# Antibody Fv design against the tRNA-binding domain of phenylalanine–tRNA ligase

The target is the tRNA-binding domain of the phenylalanine–tRNA ligase beta subunit from Xanthomonas axonopodis pv. citri. Its site consists of several strands and adjoining loops, where small hydrophobic side chains lie among charged ones.

Target sequence: GESLGQVVVARIVEAVRHPEADRLQVCSVDAGQGELMQIVCGAPNARAGLVAPLALVGAKIGELTITAAKLRGVASNGMLCSAKELGLDSDASGLFELPDDAPVGQALA

Starting antibody Fv: VH: QVQLQESGPGLVKPSETLSLTCTVSGFSFKRNVWHWVRQAPGKGLEWLGVILATGIAAYNTPFTSRLTISVDTSKNQFSLKLSSVTAADTAVYYCARSMDGALDHWGQGTLVTVSS VL: EIVLTQSPDFQSVTPKEKVTITCRASQSVGKLLHWYQQKPDQSPKLLIKHATTLESGIPSRFSGSGSGTDFTLTINSLEAEDAATYYCQQSDSTPRTFGQGTKLEIK

Predicted structure:
């Protein structure tokens, strides 16, 4: 079933342009998991310093189960989320921005 | 405490490859993002590139054909290779860490002179 | 590429004066602008991150303001030790870029 317990508070530590896709970024993300996680993201507001929800591998977002994937040859180990993906409203125009001091690594549930 | 230390030859001949290594201690290499920045004598700071612990790198535009940044996570090191150097590449080279985009830790810098 | 233009290039200042250094970006960088101090023969040191946040250990006489394209670093009561070159740097986009620097000297 659907669970926001596998969606955690995360901070984008760095975002660099995807080497093979100009509209994607490769983000290095602190999600309290010990190591930075690599997440490929197309959201226009994905940038260093942003705190946003991260769906971990195995998380269920609607009917989607998040898996480790490669996007144009670059590994992505989770999904940064918009408000629509969290079920908070219809806005999917960018990542849902959390307060700068939100506790990285905590579940959103 | 994070410490960054640049190492490599201080003198490189024109047309050869400049090679530097940054050794990191005091912090987990995989929890951080790594940069190279240089400063020609009497000049300002010039960003060269960034590398993630996974090996994904991005470079400043003038350097995309000559510059390679790489990581060796087992040694807590990242490296710079700049090919086909000229006197214009004479500079102090710094390695640095970023947190949320800001370069909050810097190595002491190493002068590399390109000269015949 | 985002060009950062600092003003002034150079300023000779008296201790205890208020000093203002500006950085103008060629396009918006939001709050992703950072300030560094570099003394002769030393590495740069981070002073202000994200336009306004004072880095731990930096004296409170330093402050930053601005967002978008126009940013200011202020030293409210200059100390002799503040003689240095100051750089702004943006992290909004690749490539990262620095301003050309502002050198402060003590009269």
């Amino acid at each position: 079933g659907e669970s926001l317990g596998q969606v955690v508070v995360a901070r984008i530590v760095e975002a660099v342009r995807h080497p093979e896709a100009d509209r994607l970024q490769v983000c290095s993300v602190d999600a309290g998991q010990g190591e930075l996680m690599q997440i490929v993201c197309g959201a226009p507001n994905a940038r260093a310093g942003l705190v946003a929800p991260l769906a971990l591998v195995g998380a269920k977002i609607g009917e989607l189960t998040i898996t480790a994937a490669k996007l144009r040859g670059v590994a992505s180990n989770g999904m940064l989320c918009s408000a629509k993906e969290l079920g908070l409203d219809s806005d999917a125009s960018g990542l849902f921005e959390l307060p700068d001091d939100a506790p990285v690594g905590q579940a959103l549930a | 405490q994070v410490q960054l230390q640049e190492s490599g030859p201080g003198l490189v001949k024109p047309s050869e490859t400049l090679s530097l290594t940054c050794t990191v201690s005091g912090f987990s290499f995989k929890r951080n993002v790594w940069h190279w920045v240089r400063q020609a004598p009497g000049k300002g700071l010039e960003w060269l590139g960034v590398i993630l612990a996974t090996g994904i790198a991005a470079y400043n535009t003038p350097f995309t054909s000559r510059l390679t940044i790489s990581v060796d996570t087992s040694k807590n090191q990242f490296s710079l290779k700049l090919s086909s150097v000229t006197a214009a590449d004479t500079a102090v080279y710094y390695c640095a860490r970023s947190m949320d985009g800001a370069l909050d830790h810097w190595g002491q810098g190493t002068l590399v002179t390109v000269s015949s | 590429e985002i060009v950062l233009t600092q003003s002034p290039d150079f300023q000779s200042v008296t201790p205890k004066e208020k000093v203002t250094i500006t950085c103008r970006a060629s396009q918006s960088v939001g709050k992703l602008l950072h300030w560094y101090q570099q003394k002769p023969d030393q590495s740069p040191k981070l002073l202000i991150k994200h336009a306004t946040t004072l880095e731990s250990g930096i004296p409170s006489r330093f402050s930053g303001s601005g967002s978008g394209t126009d940013f200011t670093l202020t030293i409210n009561s200059l100390e002799a030790e503040d003689a240095a070159t100051y750089y702004c740097q943006q992290s909004d986009s690749t490539p990262r870029t620095f301003g050309q620097g502002t050198k402060l000297e003590i009269k």

All structures and effects on binding described here are computed predictions, not laboratory measurements. Numbering is sequential along each chain and follows no antibody scheme. Each mutant is compared with the parent sequence, the best design up to that point.

1. Heavy-chain Arg31→Leu in CDR-H1, together with heavy-chain Gly101→His in CDR-H3, is predicted to bind far worse. In the parent sequence, Arg31 lies against target Gly34 and hydrogen-bonds to its backbone, while Gly101 grazes target Val13 and Ala48. The mutant cannot be placed reliably on the target. A lost hydrogen bond or crowding by histidine could be responsible, but the two substitutions cannot be judged separately, and neither is kept.

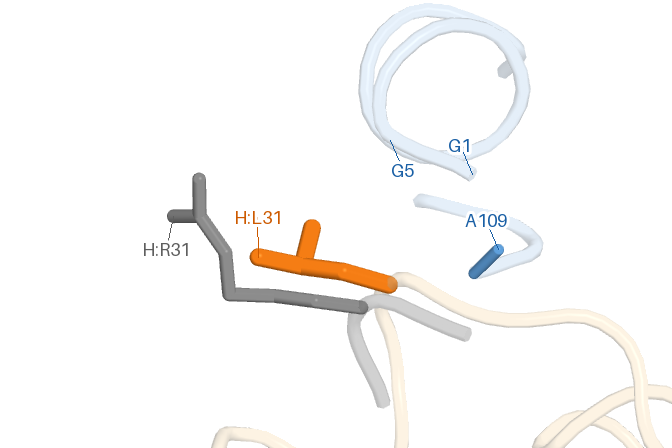
Heavy-chain Arg31→Leu with target Gly1, Gly5 and Ala109, the parent overlaid on the mutant's pose, with the old side chain gray, the new one orange and target residues blue. Dashes in these pictures mark polar contacts in a single prediction; the text follows the consensus of the predictions, so the two can differ.

2. Light-chain Arg96→Trp in CDR-L3 leaves predicted binding about the same. The salt bridge to target Glu14 gives way to packing against that residue. The backbone of heavy-chain Asp100 and Gly101 now hydrogen-bonds to target Glu14, which may compensate for the missing charge partner. The parent sequence keeps its arginine.

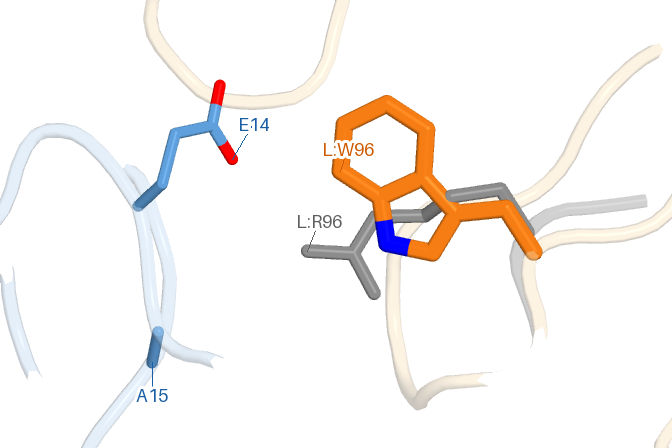
Light-chain Arg96→Trp with target Glu14 and Ala15.

3. With heavy-chain Arg31→Asn and Val33→Leu, both in CDR-H1, predicted binding is far weaker. Arg31 originally hydrogen-bonds to the backbone of target Gly34, and Val33 rests on target Val13 and Glu14. No dependable binding mode emerges for the mutant, so it is only an inference that asparagine is too short or leucine too bulky. Both are discarded.

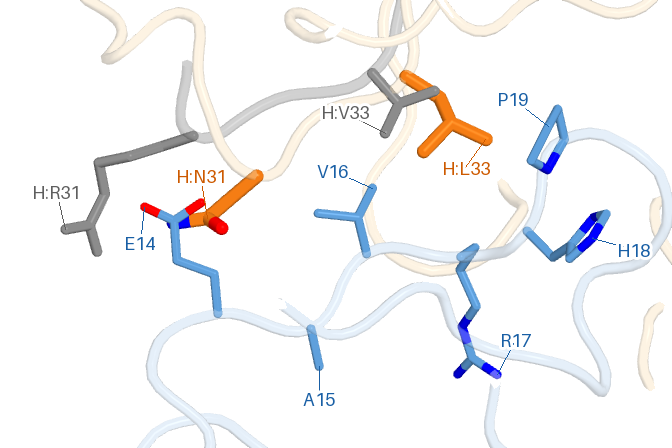
Heavy-chain Arg31→Asn and Val33→Leu with target Glu14 through Pro19, the parent overlaid on the mutant's pose.

4. Heavy-chain Ala58→Asn in CDR-H2 outperforms the parent sequence in silico by a wide margin. Alanine touches only target Val16. Asparagine keeps that contact, reaches target Arg17 and hydrogen-bonds to its backbone. The amide probably helps by satisfying an exposed backbone group, which a methyl cannot do. This mutant becomes the parent sequence.

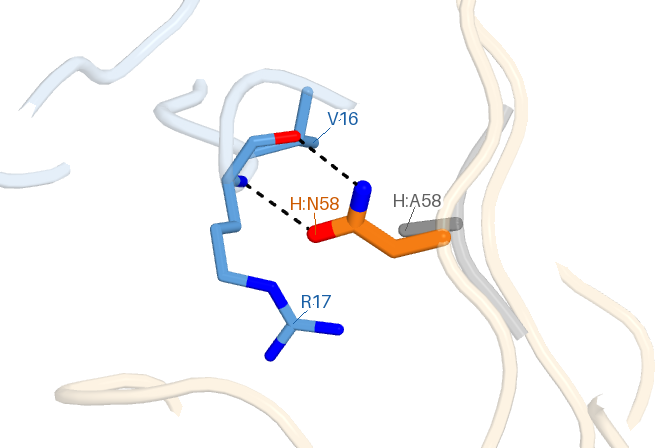
Heavy-chain Ala58→Asn with target Val16 and Arg17.

5. Heavy-chain Asp100→Leu in CDR-H3 probably underperforms in silico. Aspartate forms a salt bridge with target Arg11 and touches target Gly49. Leucine instead lies against target Arg11 and Val13, preserving the backbone hydrogen bond to the latter. Nonpolar contact seems an incomplete replacement for the charge pair, and aspartate stays.

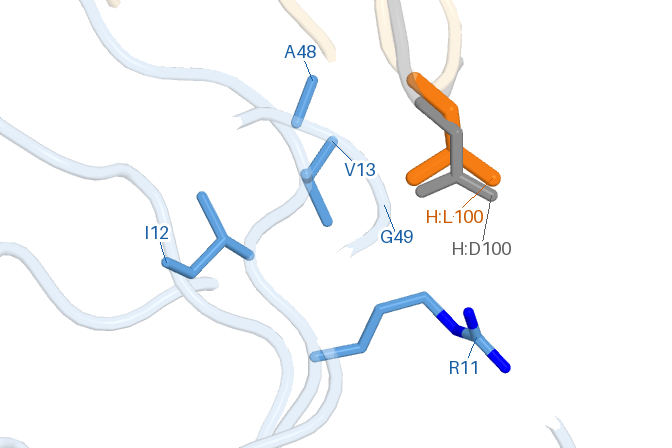
Heavy-chain Asp100→Leu with target Arg11, Val13 and Gly49.

6. Light-chain His50→Thr in CDR-L2 makes no appreciable difference to predicted binding. Histidine only brushes target Gly49, and threonine has no lasting contact. A few contacts shift elsewhere, but the position itself appears peripheral. The parent sequence is unchanged.

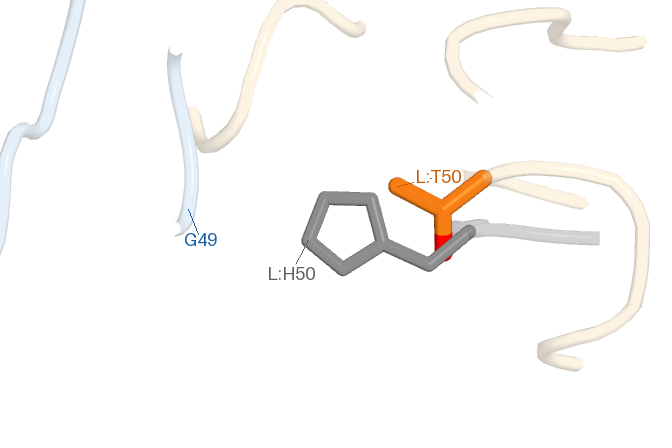
Light-chain His50→Thr with target Gly49.

7. The CDR-H1 pair of heavy-chain Arg31→Met and Asn32→Tyr is predicted to bind worse. Methionine lies along target Gly34 and Glu35 but lacks arginine's hydrogen bond, while tyrosine, like asparagine, scarcely reaches target Leu36. Heavy-chain Asn58 also loses its hold on target Arg17. The missing hydrogen bonds may explain the decline, although neither substitution is isolated. The pair is dropped.

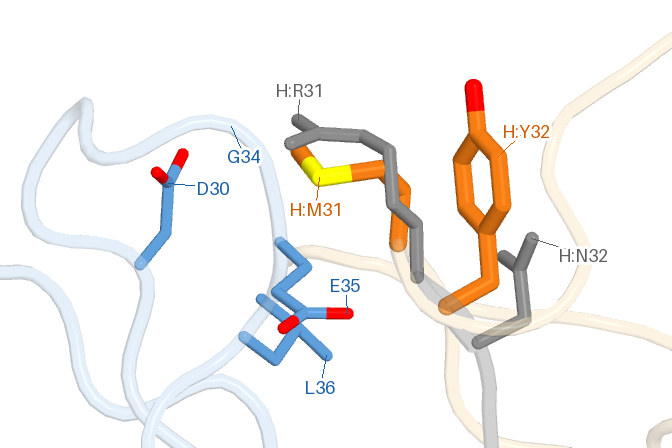
Heavy-chain Arg31→Met and Asn32→Tyr with target Gly34, Glu35 and Leu36.

8. Predicted binding is weaker with heavy-chain Asn58→Val. Valine still touches target Val16 but gives up both the packing and the hydrogen bond with target Arg17. Light-chain Thr94 gains hydrogen bonds to that arginine, apparently without making up the loss. Both alanine and valine fall short of asparagine, which suggests that the polar amide is what matters. Heavy-chain Asn58 remains.

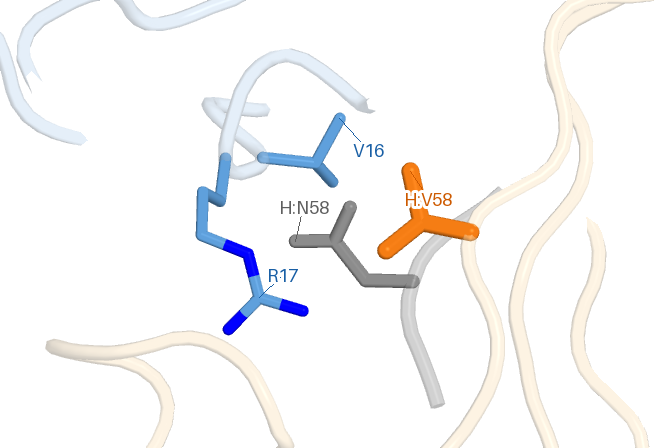
Heavy-chain Asn58→Val with target Val16 and Arg17.

9. Light-chain Gly30→Arg in CDR-L1 is predicted to bind slightly better. Glycine makes no stable contact, whereas arginine lies against target Arg47. Two arginines can stack despite their like charges, and the added contact may narrowly outweigh the repulsion. The substitution joins the parent sequence.

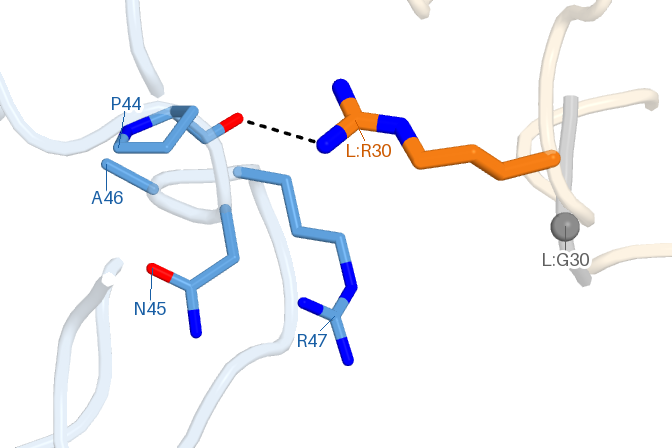
Light-chain Gly30→Arg with target Pro44 through Arg47.

10. Heavy-chain Leu52→Phe in CDR-H2 underperforms in silico. Leucine touches target Val16, while the ring spreads across target Glu14, Val16, Val26, Cys27 and Ser28. Its neighbors lose packing, however: heavy-chain Val50 with target Val16, heavy-chain Ile56 with target Val26, and heavy-chain Asn58 with target Arg17. In this setting the ring may unsettle the rest of the loop, and the mutant is set aside.

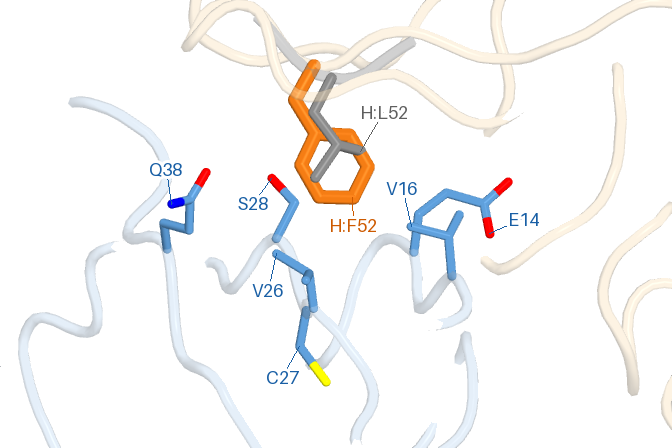
Heavy-chain Leu52→Phe with target Glu14, Val16 and Val26 through Ser28.

11. Heavy-chain Ile56→Phe in CDR-H2 roughly matches the parent sequence in silico. The ring retains isoleucine's contacts with target Pro19, Val26 and Val74 and adds target Val16. Heavy-chain Leu52 loses that same valine, so the packing may be redistributed more than increased. The parent sequence stays as it is.

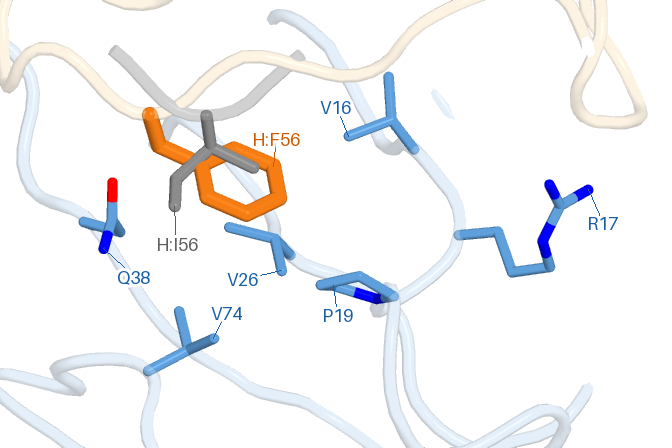
Heavy-chain Ile56→Phe with target Val16, Pro19, Val26 and Val74.

12. Combining heavy-chain Val33→Trp with light-chain Arg96→Glu makes predicted binding far weaker. Both original residues meet target Glu14, valine by packing and arginine by a salt bridge, and the arginine also hydrogen-bonds to the backbone of target Ala15. The mutant's placement is too uncertain to give contacts. Glutamate could repel target Glu14 and tryptophan could crowd it, but their shares are unknown. Neither is retained.

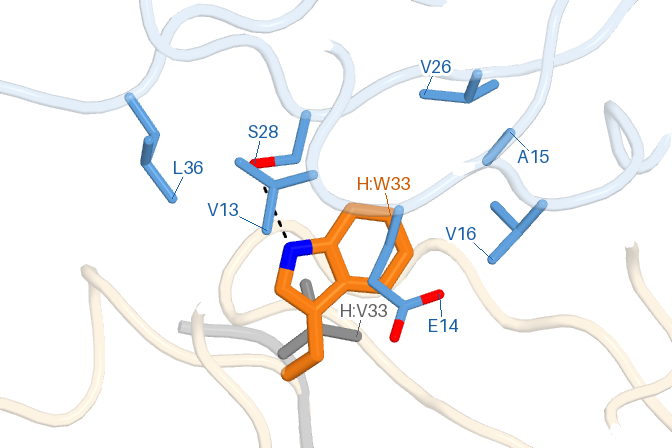
Heavy-chain Val33→Trp with target Val13 through Val16, Val26, Ser28 and Leu36.

13. A mutant with heavy-chain Thr54→Ser in CDR-H2 and light-chain Arg30→Tyr is predicted to bind worse. Serine preserves the hydrogen bond to target Gln38 but, lacking threonine's methyl, no longer packs there. Tyrosine does not maintain the contact with target Arg47, and the salt bridge from heavy-chain Asp100 to target Arg11 also disappears. Any of these losses could contribute, and the mutant is not carried forward.

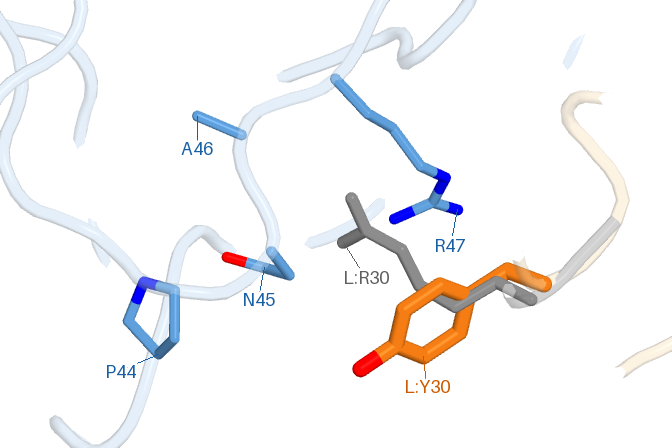
Light-chain Arg30→Tyr with target Pro44 through Arg47.

14. Heavy-chain Leu52→Phe and Ile56→Phe together outperform the parent sequence in silico. Phe56 covers target Val16, Pro19, Val26 and Val74. Phe52 rests on target Val26, Cys27, Ser28 and Gln38, without the contacts to target Glu14 and Val16 seen in mutant 10. Neither substitution helps alone, so the gain belongs to the pair, perhaps because one ring steers the other into a better position. Both enter the parent sequence.

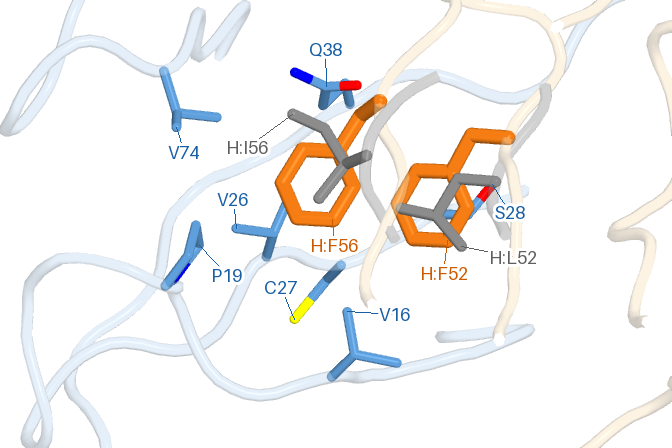
Heavy-chain Leu52→Phe and Ile56→Phe with target Val16, Pro19, Val26, Ser28, Gln38 and Val74.

15. Predicted binding is essentially unchanged by heavy-chain Met99→Pro in CDR-H3 combined with light-chain Arg30→Gly. Proline, like methionine, only skims target Val13, and glycine gives up the contact with target Arg47. Salt bridges to target Arg11 and Glu35 and the hydrogen bond to target Gly34 are lost. New contacts, including a hydrogen bond from heavy-chain His35 to target Glu14, may offset this, but the contacts do not clearly explain the tie. The parent sequence stands.

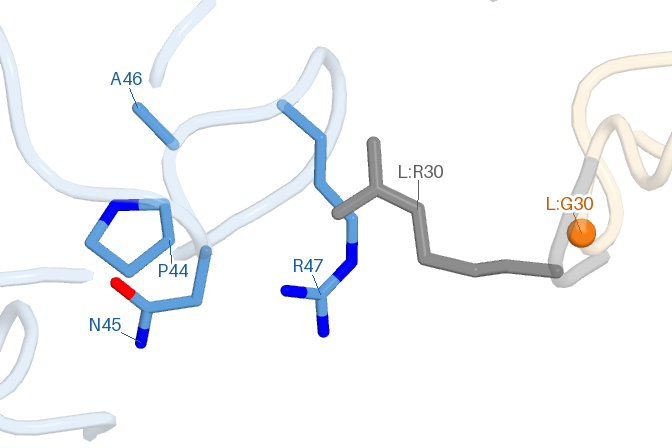
Light-chain Arg30→Gly with target Pro44 through Arg47.

The best design overall is mutant 14, which carries heavy-chain Leu52→Phe, Ile56→Phe and Ala58→Asn plus light-chain Gly30→Arg. It is predicted to bind far better than the starting Fv, and its interface is modelled with confidence.

Final sequence: VH: QVQLQESGPGLVKPSETLSLTCTVSGFSFKRNVWHWVRQAPGKGLEWLGVIFATGFANYNTPFTSRLTISVDTSKNQFSLKLSSVTAADTAVYYCARSMDGALDHWGQGTLVTVSS VL: EIVLTQSPDFQSVTPKEKVTITCRASQSVRKLLHWYQQKPDQSPKLLIKHATTLESGIPSRFSGSGSGTDFTLTINSLEAEDAATYYCQQSDSTPRTFGQGTKLEIK

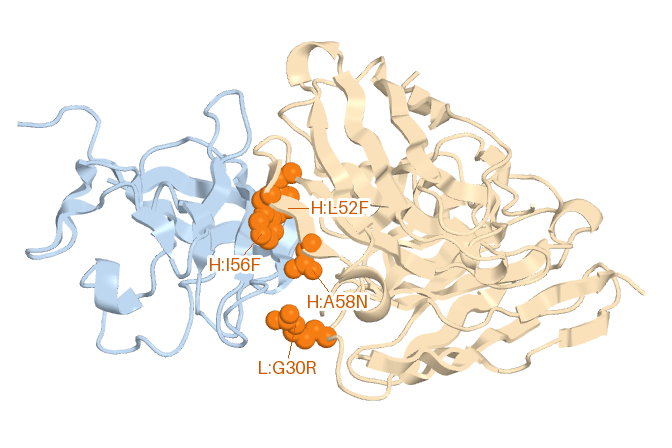
The final complex, with the target pale blue, the binder pale orange and side chains that differ from the start as orange spheres.

Against this target, the predictions favor a CDR-H2 that combines polar anchors with aromatic packing. Asparagine at heavy-chain 58 hydrogen-bonds to the backbone of target Arg17, and threonine at heavy-chain 54 meets target Gln38. Paired phenylalanines at heavy-chain 52 and 56 cover the largely hydrophobic patch around target Val26. Complementary charges complete the interface: heavy-chain Lys30 with target Glu35, heavy-chain Asp100 with target Arg11, and light-chain Arg96 with target Glu14, although tryptophan does about as well in that last position. Arginine at light-chain 30 offers a small extra gain.

The predictions disfavor a small nonpolar residue at heavy-chain 58, phenylalanine at heavy-chain 52 without its partner, and probably leucine at heavy-chain 100. They also suggest keeping arginine at heavy-chain 31, compact residues at heavy-chain 33 and 101, and negative charge away from light-chain 96, though that evidence comes only from double mutants.